The target is phosphoribosylpyrophosphate synthetase from Sphingobacteriaceae.

Target sequence: METRHNYETADVALAKLQQMGYNIDYNIEFDEIYSNTEEYQIDYLYRYEGSSNPDDESTVYGISNPTNGKKGVFVVGNLSLIEGKKRDIILNLELKYKNKST

Starting antibody Fv, numbered sequentially along each chain: VH: EVQLVQSGAEVKKPGSSVKVSCKASGYTFTDSYISWVRQAPGQGLEWMGEIDPKDGTTYYAQKFQGRVTITADESTSTAYMELSSLRSEDTAVYYCARLLGDSRIILYWGQGTLVTVSS VL: NFMLTQPHSVSESPGKTVTISCTRSSGNAGGFSIQWYQQRPGSAPTTVIYRFFFRPSGVPDRFSGSIDSSSNSASLTISGLKTEDEADYYCQSYDSSVNYHVFGGGTKLTVL

Predicted structure:
């Protein structure tokens, strides 16, 4: 059972993460994650479930690399619409996040 | 470096059509949408439509529906915008722009193409 | 559709700080982001802020963005103003309900 959600819209989630030092946009810099997936983790997951439009930015991930201290965000409307490799990486990180939250 | 290079300025007569090209480089062409935005002299920015080059899906602003056609040619990494039934109020600079990855965020702009519609 | 409202013009002296607001006309679209574009006279727009706060490569850190979610607005702040910052500034957002990109009316920044 997964229940660890922060119900915030993207604008609120991004403001909180910016304040916590999550300053990289991994939507642009995803190659860093792709190259060393094992070094990255999700620290925060914000999901707004009131939207039915798959193009809405309804999920915000706070992602960090403890090895190098970098922190950033990844923003998506519907994860199923992301290209295969990128989606698989994010789903794996999300699984690890949920397991740690239990 | 992401670059969007547009075709040169055009002078057109009312009732004709114009087709502006936008050649993309510095990224994988099918990874993001291309939008078209115009700016009439002394006016603000006005969105016209966009295309997903991956599958040819298009969205058009209602104002231009029926007059605008946006296409993409993956083999040349080039997007096109064609505007038909030109009127004098279509005189504007036409910009193509690349969106950010899977997002609908307009991030990189072409240099613009002036289209002048006059007799 | 929502509209984005900006002041028509702002002015400030070199070395000072200016803030340009962008207010969305209706409340309930969750999860939209605001972009900011700079357009110098005779030139194409360039992106100075996207997704509320992020700067594209090459944009100086004296350009910053902020959100006020309670007032459904965002702001562009330019510190250490230079004469080269004199330009038109547009905010923009995406309305996913109608697949439409909305631009603000633009703000003319004059550096006196």
């Amino acid at each position: 059972m997964e229940t660890r959600h922060n119900y915030e819209t993207a604008d609120v989630a991004l403001a909180k993460l910016q304040q916590m030092g999550y300053n990289i946009d991994y939507n642009i810099e995803f190659d860093e994650i792709y190259s060393n997936t094992e070094e990255y983790q999700i620290d925060y997951l914000y999901r707004y479930e009131g939207s039915s439009n798959p193009d809405d930015e309804s999920t915000v991930y706070g992602i960090s690399n403890p090895t190098n201290g970098k922190k950033g965000v990844f923003v998506v409307g519907n994860l199923s619409l992301i290209e295969g490799k990128k989606r698989d990486i994010i789903l794996n990180l999300e699984l690890k996040y949920k397991n740690k939250s239990t | 470096e992401v670059q969007l290079v547009q075709s040169g300025a055009e002078v057109k007569k009312p009732g004709s059509s114009v087709k502006v090209s936008c050649k993309a480089s510095g990224y994988t062409f099918t990874d993001s949408y291309i939008s078209w935005v115009r700016q009439a002299p002394g006016q603000g920015l006005e969105w016209m439509g966009e295309i997903d080059p991956k599958d040819g899906t298009t969205y058009y602003a209602q104002k231009f529906q029926g007059r605008v056609t946006i296409t993409a040619d993956e083999s040349t990494s080039t997007a096109y915008m064609e505007l038909s039934s030109l009127r004098s109020e279509d005189t504007a600079v036409y910009y193509c722009a690349r969106l950010l990855g899977d997002s609908r965020i307009i991030l990189y702009w072409g240099q613009g193409t002036l289209v002048t519609v006059s007799s | 559709n929502f509209m984005l409202t900006q002041p028509h013009s702002v002015s400030e002296s070199p070395g000072k700080t200016v803030t340009i607001s962008c207010t969305r006309s209706s409340g309930n679209a969750g999860g939209f982001s605001i972009q900011w574009y700079q357009q110098r006279p005779g030139s194409a727009p360039t992106t100075v802020i996207y997704r509320f706060f992020f700067r594209p490569s090459g944009v100086p850190d004296r350009f910053s963005g902020s959100i006020d979610s309670s007032s459904n607005s965002a702001s562009l702040t330019i510190s250490g103003l230079k004469t080269e910052d004199e330009a038109d500034y547009y905010c923009q957002s995406y309305d996913s309900s109608v697949n439409y990109h909305v631009f603000g009316g633009g703000t003319k920044l004059t550096v006196l």

All structures and binding changes below are computed, reflecting a prediction model's judgment of each variant rather than any measurement.

## Step 1: Valine at L:52

The first edit is F to V at position L:52, in CDR-L2 (L: and H: mark the binder's light and heavy chains, and target residues have no prefix). Predicted binding is essentially unchanged.

The phenylalanine ring lies against D11 and L14 on a target helix, whereas the shorter valine makes no consistent contact. In the starting design, the ring's contacts appear dispensable. The edit is not kept, and the starting design remains the current lead.

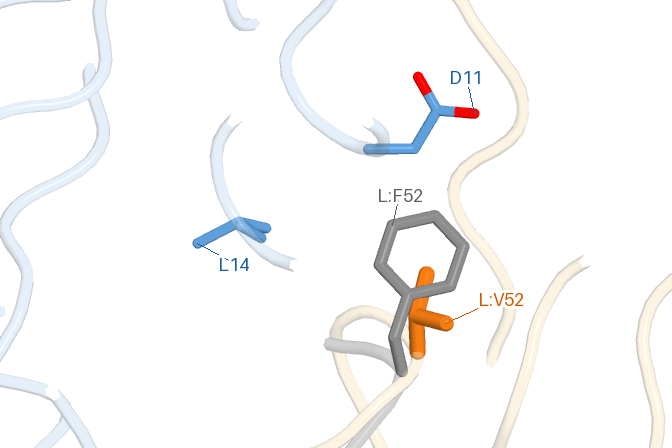
F to V at position L:52 beside D11 and L14, with the old side chain in gray, the new one in orange and target residues in blue. These views use one predicted model apiece and draw its polar contacts as dashes; the discussion ignores those that don't recur across predictions.

## Step 2: Two edits in CDR-L1

This step combines G to N at position L:31 with S to I at position L:33. Together they leave predicted affinity about where it was.

Originally, L:G31 only grazes A10 and E57, and L:S33 grazes E57. Now L:N31 hydrogen bonds to S58 and the A10 backbone and rests against Y48, while L:I33 meets A10. Between them, L:F32 gains contact with D11. However, L:R51 loses its salt bridge to E57, which may offset the gains. Neither edit is carried forward.

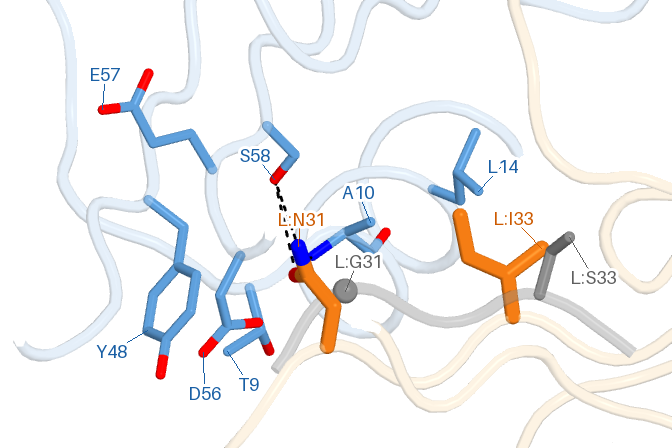
G to N at position L:31 and S to I at position L:33, with target residues including A10, Y48, E57 and S58.

## Step 3: Tyrosine at L:53

With F to Y at position L:53, in CDR-L2, predicted binding is improved.

Phenylalanine contacts L14 and Q18. Tyrosine, which adds a hydroxyl to the ring, lies against D11, L14 and A15 and hydrogen bonds to the D11 backbone. Nearby, L:G30 gains a backbone hydrogen bond with D11, L:F52 reaches A10, and L:F54 trades N23 and I24 for L14. The benefit plausibly comes from a closer overall fit to this helix. The variant becomes the current lead.

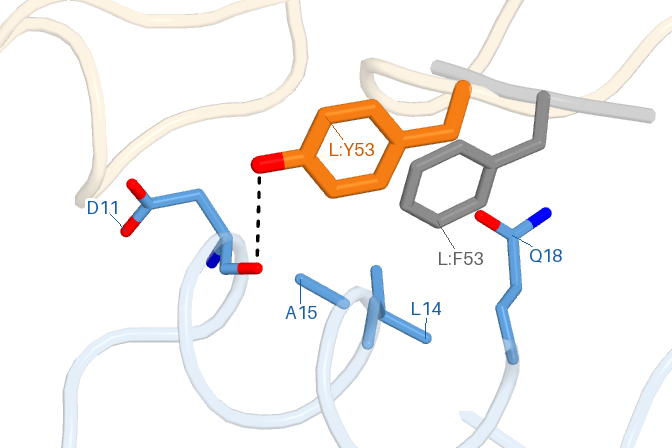
F to Y at position L:53, beside target residues D11, L14, A15 and Q18.

## Step 4: Glutamate at H:102

In CDR-H3, D to E at position H:102 makes no appreciable difference to predicted binding.

In the current lead, the aspartate hydrogen bonds to N27, sits against F74 and forms a salt bridge with K86. Glutamate, longer by a methylene, keeps only the salt bridge. This suggests that the charge pairing matters more than the other contacts in this setting. The current lead keeps its aspartate.

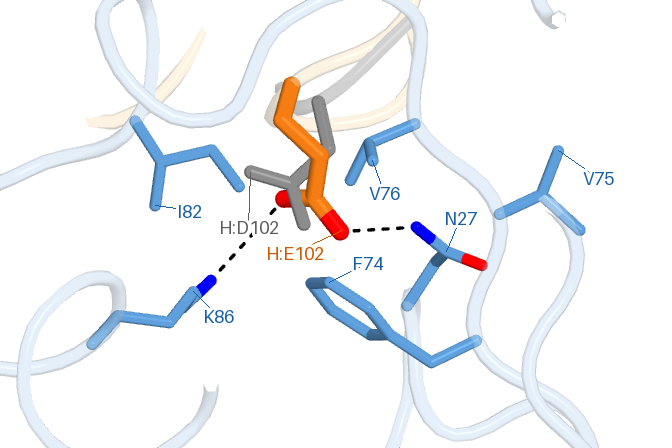
D to E at position H:102, with target residues including N27, F74 and K86.

## Step 5: Aspartate at H:103

The next edit is S to D at position H:103. Predicted affinity is higher.

Serine only brushes E57, while aspartate settles against the target strand at V75 and V76. Its neighbor H:D102 gains a backbone-to-backbone hydrogen bond with G77, and L:F32 gains contact with Y48 and E57. In exchange, the salt bridge from H:R104 to D55 disappears, as do the hydrogen bond from L:S33 to E57 and the contact of L:Y50 with I28.

Valine side chains offer a carboxylate no polar partner, so the gain probably reflects how the loop is seated. The edit joins the current lead.

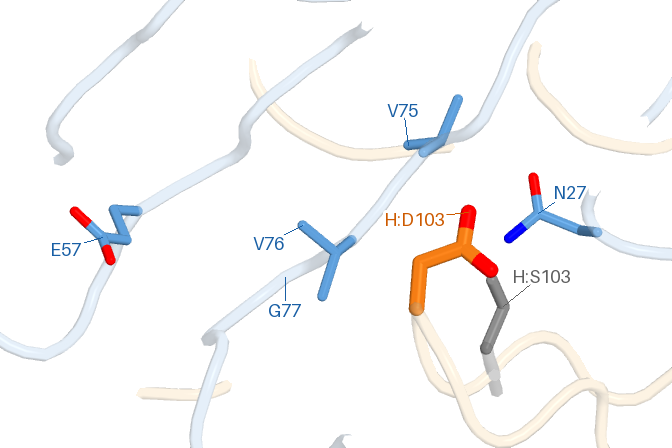
S to D at position H:103, with target residues including E57, V75, V76 and G77.

## Step 6: Revisiting H:102 and L:53

Here D to E at position H:102 is paired with Y to F at position L:53, restoring the original light chain. The pair improves predicted binding.

H:E102 preserves the aspartate's interactions with N27, F74, G77 and K86 and also reaches V76, which H:D103 gives up. L:F53 leaves D11, losing the tyrosine's hydrogen bond, and lies across L14, A15 and Q18.

Neither edit can take the credit alone. Glutamate was neutral earlier and tyrosine outperformed phenylalanine, so either the edits cooperate or H:D103 has changed what these positions prefer. Both are carried into the current lead.

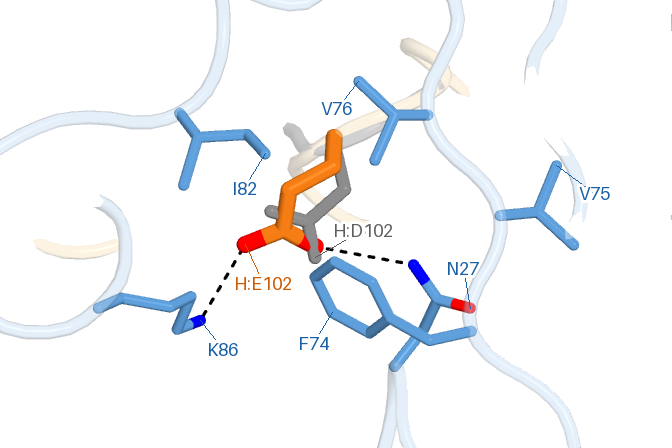
D to E at position H:102, with target residues including N27, F74, V76 and K86.

## Step 7: Tyrosine at H:103

After D to Y at position H:103, predicted binding is sharply reduced.

Aspartate sits against V75 in the current lead. The tyrosine variant cannot be placed reliably on the target, so there are no new contacts to interpret. A bulky ring may not fit where serine and aspartate do, but that is conjecture. The edit is discarded.

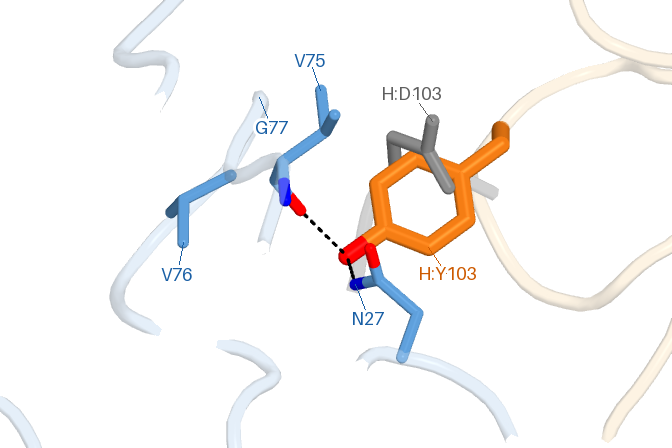
D to Y at position H:103, with target residues N27, V75, V76 and G77.

## Step 8: Valine at L:52 again

The edit F to V at position L:52 is now made on the current lead. This time predicted affinity is much lower.

The ring spans A10, D11 and L14, whereas valine reaches only D11. The backbone hydrogen bond between L:G30 and A10 is lost, along with the bond from H:E102 to N27 and the contact of H:R104 with L81. New contacts from L:Y50 to I28 and L:F54 to N23 evidently do not compensate.

Compare step 1: an edit tolerated in one design can be costly in another, perhaps because the surrounding interface has come to rely on the ring. L:F52 stays.

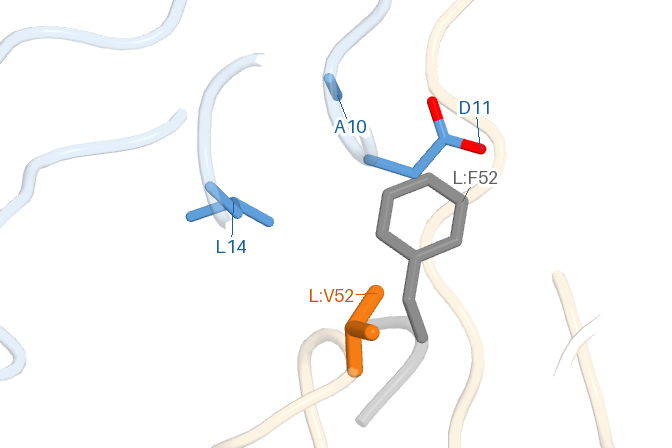
F to V at position L:52, beside target residues A10, D11 and L14.

## Step 9: Arginine at H:52

In CDR-H2, D to R at position H:52 reverses a charge. Predicted binding stays about the same.

Aspartate lies close to the similarly charged E83. Arginine rests against E83 and forms a salt bridge with it, while L:F54 loses contact with D25. Replacing repulsion with attraction sounds favorable, but salt bridges often yield little because both partners must shed water. That may apply here. The edit is not adopted.

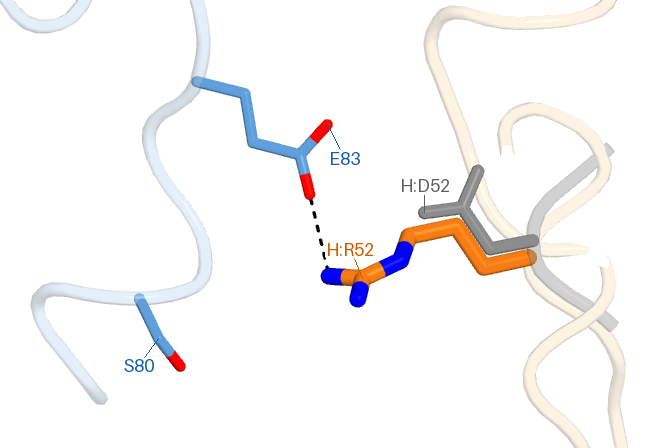
D to R at position H:52, near target residues S80 and E83.

## Step 10: Valine at L:53

Changing F to V at position L:53 greatly reduces predicted binding.

Phenylalanine covers L14, A15 and Q18, while valine scarcely reaches Q18. Elsewhere, L:Y50 gains contact with D25 and H:L100 loses contact with N27. Both aromatic residues tried at L:53 lie against the helix, so the likely requirement is a ring's reach and broad surface, which a small hydrophobic group cannot supply. The current lead stands.

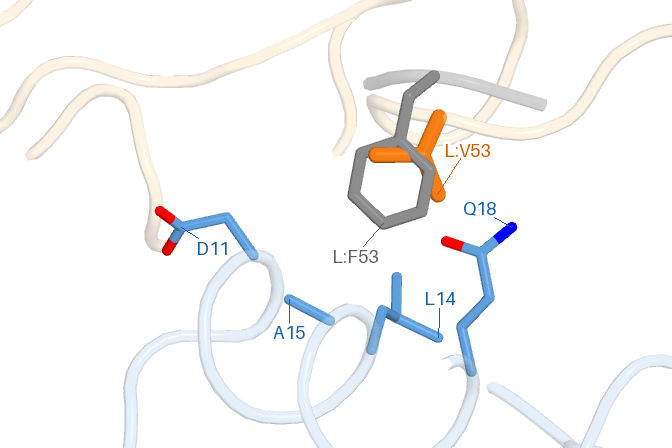
F to V at position L:53, beside target residues D11, L14, A15 and Q18.

## Step 11: Edits in CDR-L1 and CDR-L3

This step makes G to P at position L:30 and S to R at position L:96. Predicted affinity is far lower.

L:G30 forms backbone hydrogen bonds with A10 and D11. Proline, which has no amide hydrogen and restricts the backbone, loses them and touches Y48 instead. L:S96 hydrogen bonds to D56 and the D55 backbone. Arginine bonds to the backbones of D55, D56 and E57 and lies against D56 and G77.

Meanwhile, H:E102 loses its hydrogen bonds to N27 and G77, and H:D103 leaves V75, although L:Y50 and L:F54 gain contacts. Proline may loosen the hold on the helix, and arginine may crowd CDR-H3, but their effects cannot be separated. Both are dropped.

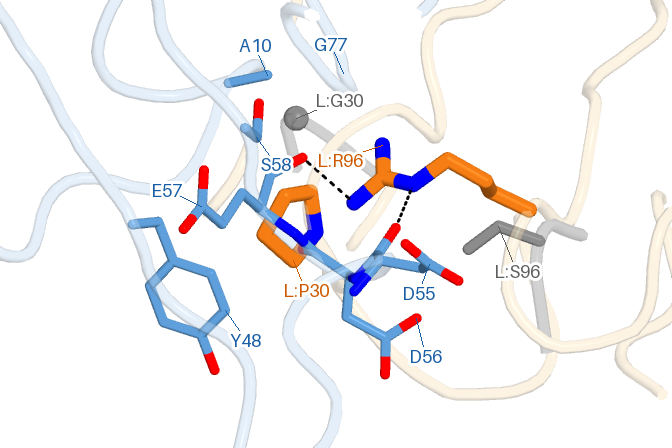
S to R at position L:96 and G to P at position L:30, with the old binder overlaid on the new pose near target residues including A10, Y48, D56 and G77.

## Step 12: Arginine at H:101

The edit G to R at position H:101, in CDR-H3, gives higher predicted affinity.

Glycine has no consistent target contact, and arginine only skims L81. H:L100 loses its contact with N27, and H:E102 its hydrogen bond to the same residue. These contacts do not explain the gain, though attraction to the acidic target surface or a less flexible loop could contribute. The variant becomes the current lead.

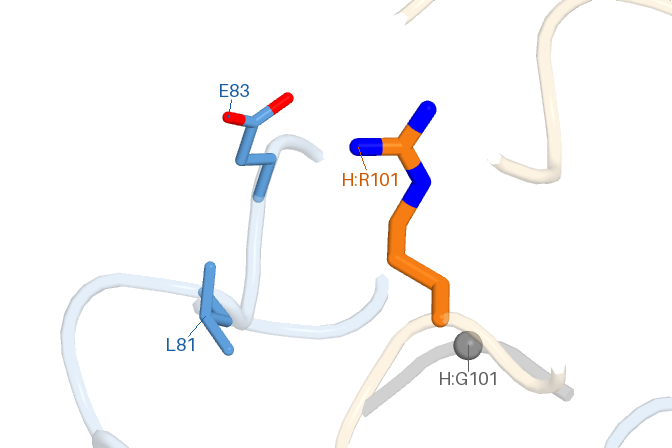
G to R at position H:101, near target residues L81 and E83.

## Step 13: Isoleucine at L:52

Next comes F to I at position L:52, and predicted binding is reduced.

Isoleucine retains contact with D11 and L14 but misses A10, and L:G30 loses its backbone hydrogen bonds with A10 and D11. The heavy chain gains contacts with L81, I82 and E83, and H:D52 is no longer close to E83, yet the balance is unfavorable. As in step 8, the ring appears to help hold CDR-L1 against the helix. The edit is set aside.

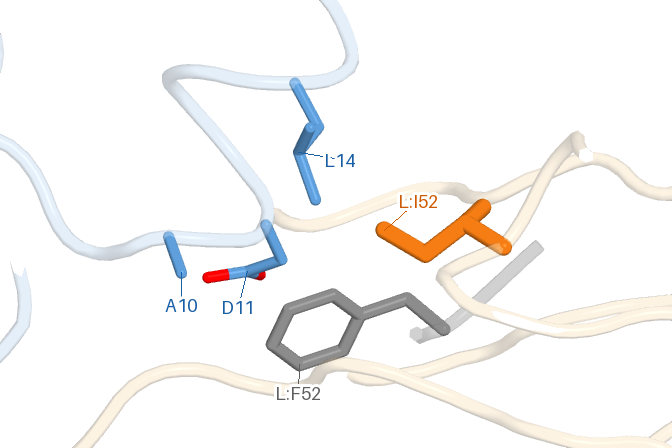
F to I at position L:52, beside target residues A10, D11 and L14.

## Step 14: Edits in CDR-H3 and CDR-L1

Combining E to G at position H:102 with F to N at position L:32 lowers predicted affinity.

Glycine keeps the backbone hydrogen bond with G77 but forfeits the K86 salt bridge and the contacts with F74 and V76. L:F32 nestles among Y48, G50, D56, E57 and S58, whereas asparagine only grazes D56. H:R101 gains a backbone hydrogen bond to N27. Both edits remove substantial side-chain contact, so either could account for the decline. Neither is kept.

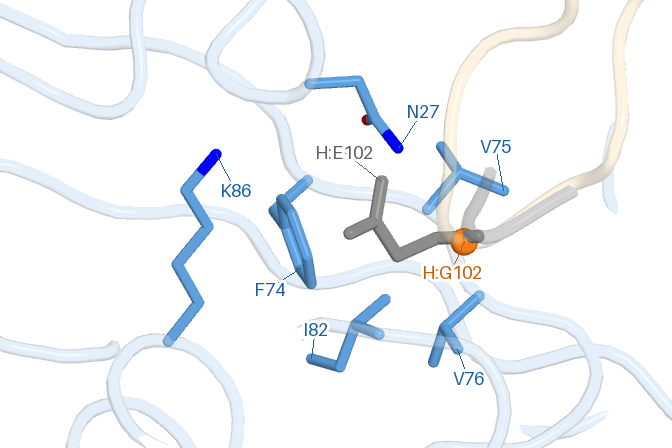
E to G at position H:102, with target residues including F74, V76 and K86.

## Step 15: Edits in CDR-L1 and CDR-L2

The edits are N to S at position L:28 and F to V at position L:52. Predicted binding is reduced.

L:N28 makes only glancing contact with T9 and Y48, and serine makes none that persists. L:V52 just brushes D11 where the ring covered A10, D11 and L14. L:G30 again loses its backbone hydrogen bonds, despite gains elsewhere that include a backbone hydrogen bond from L:F32 to D11. Steps 8 and 13 point to L:52 as the likely cause, though a contribution from L:28 cannot be excluded. The current lead is retained.

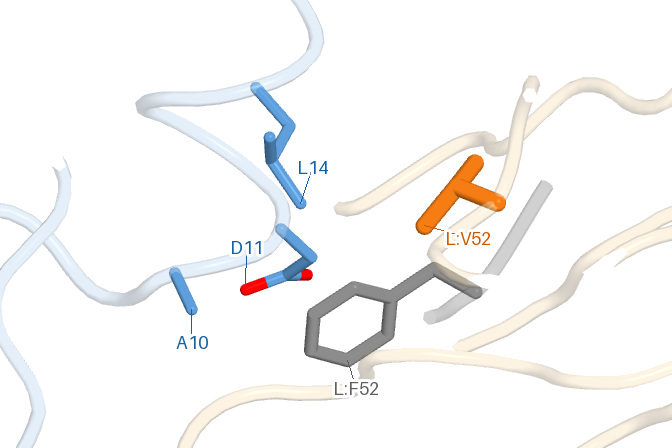
F to V at position L:52, with target residues A10, D11 and L14.

## What the target wants from a binder

The best design overall comes from step 12, and its predicted binding is greatly improved over the start. It carries G to R at position H:101, D to E at position H:102 and S to D at position H:103, with the original light chain.

Final sequence: VH: EVQLVQSGAEVKKPGSSVKVSCKASGYTFTDSYISWVRQAPGQGLEWMGEIDPKDGTTYYAQKFQGRVTITADESTSTAYMELSSLRSEDTAVYYCARLLREDRIILYWGQGTLVTVSS VL: NFMLTQPHSVSESPGKTVTISCTRSSGNAGGFSIQWYQQRPGSAPTTVIYRFFFRPSGVPDRFSGSIDSSSNSASLTISGLKTEDEADYYCQSYDSSVNYHVFGGGTKLTVL

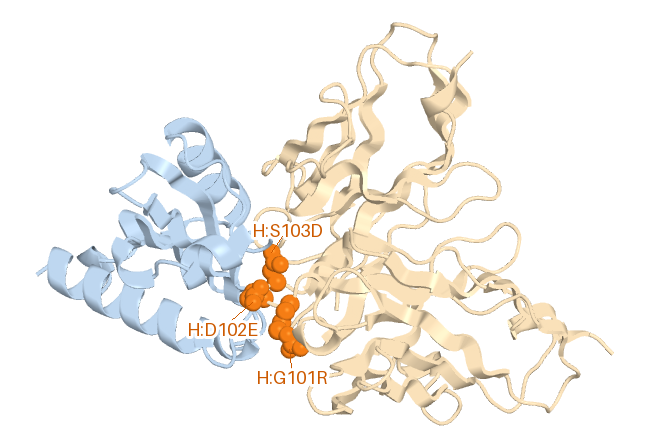
The whole final complex, with the target in pale blue, the binder in pale orange and side chains that differ from the start as orange spheres.

Along the target helix from A10 to Q18, the predictions favor aromatic side chains: phenylalanine at L:52, and phenylalanine or, depending on context, tyrosine at L:53. L:G30 adds backbone hydrogen bonds there, and L:F32 covers the patch around Y48. Both look worth preserving, although each was changed only alongside another edit. L:Y50, L:R51 and L:F54 engage D25 and its surroundings, but their alternatives are untested.

Along F74 to G77, the predictions favor an acidic residue at H:102 that pairs with K86, with a compact aspartate beside it at H:103. Arginine is preferred to glycine at H:101, for reasons the contacts leave open.

The predictions disfavor branched aliphatic replacements for the rings at L:52 and L:53, tyrosine at H:103, proline at L:30 combined with arginine at L:96, and glycine at H:102 combined with asparagine at L:32. An extra hydrogen bond or salt bridge does not reliably raise predicted affinity. The favored designs keep the light chain against the helix while CDR-H3 stays seated on the strand.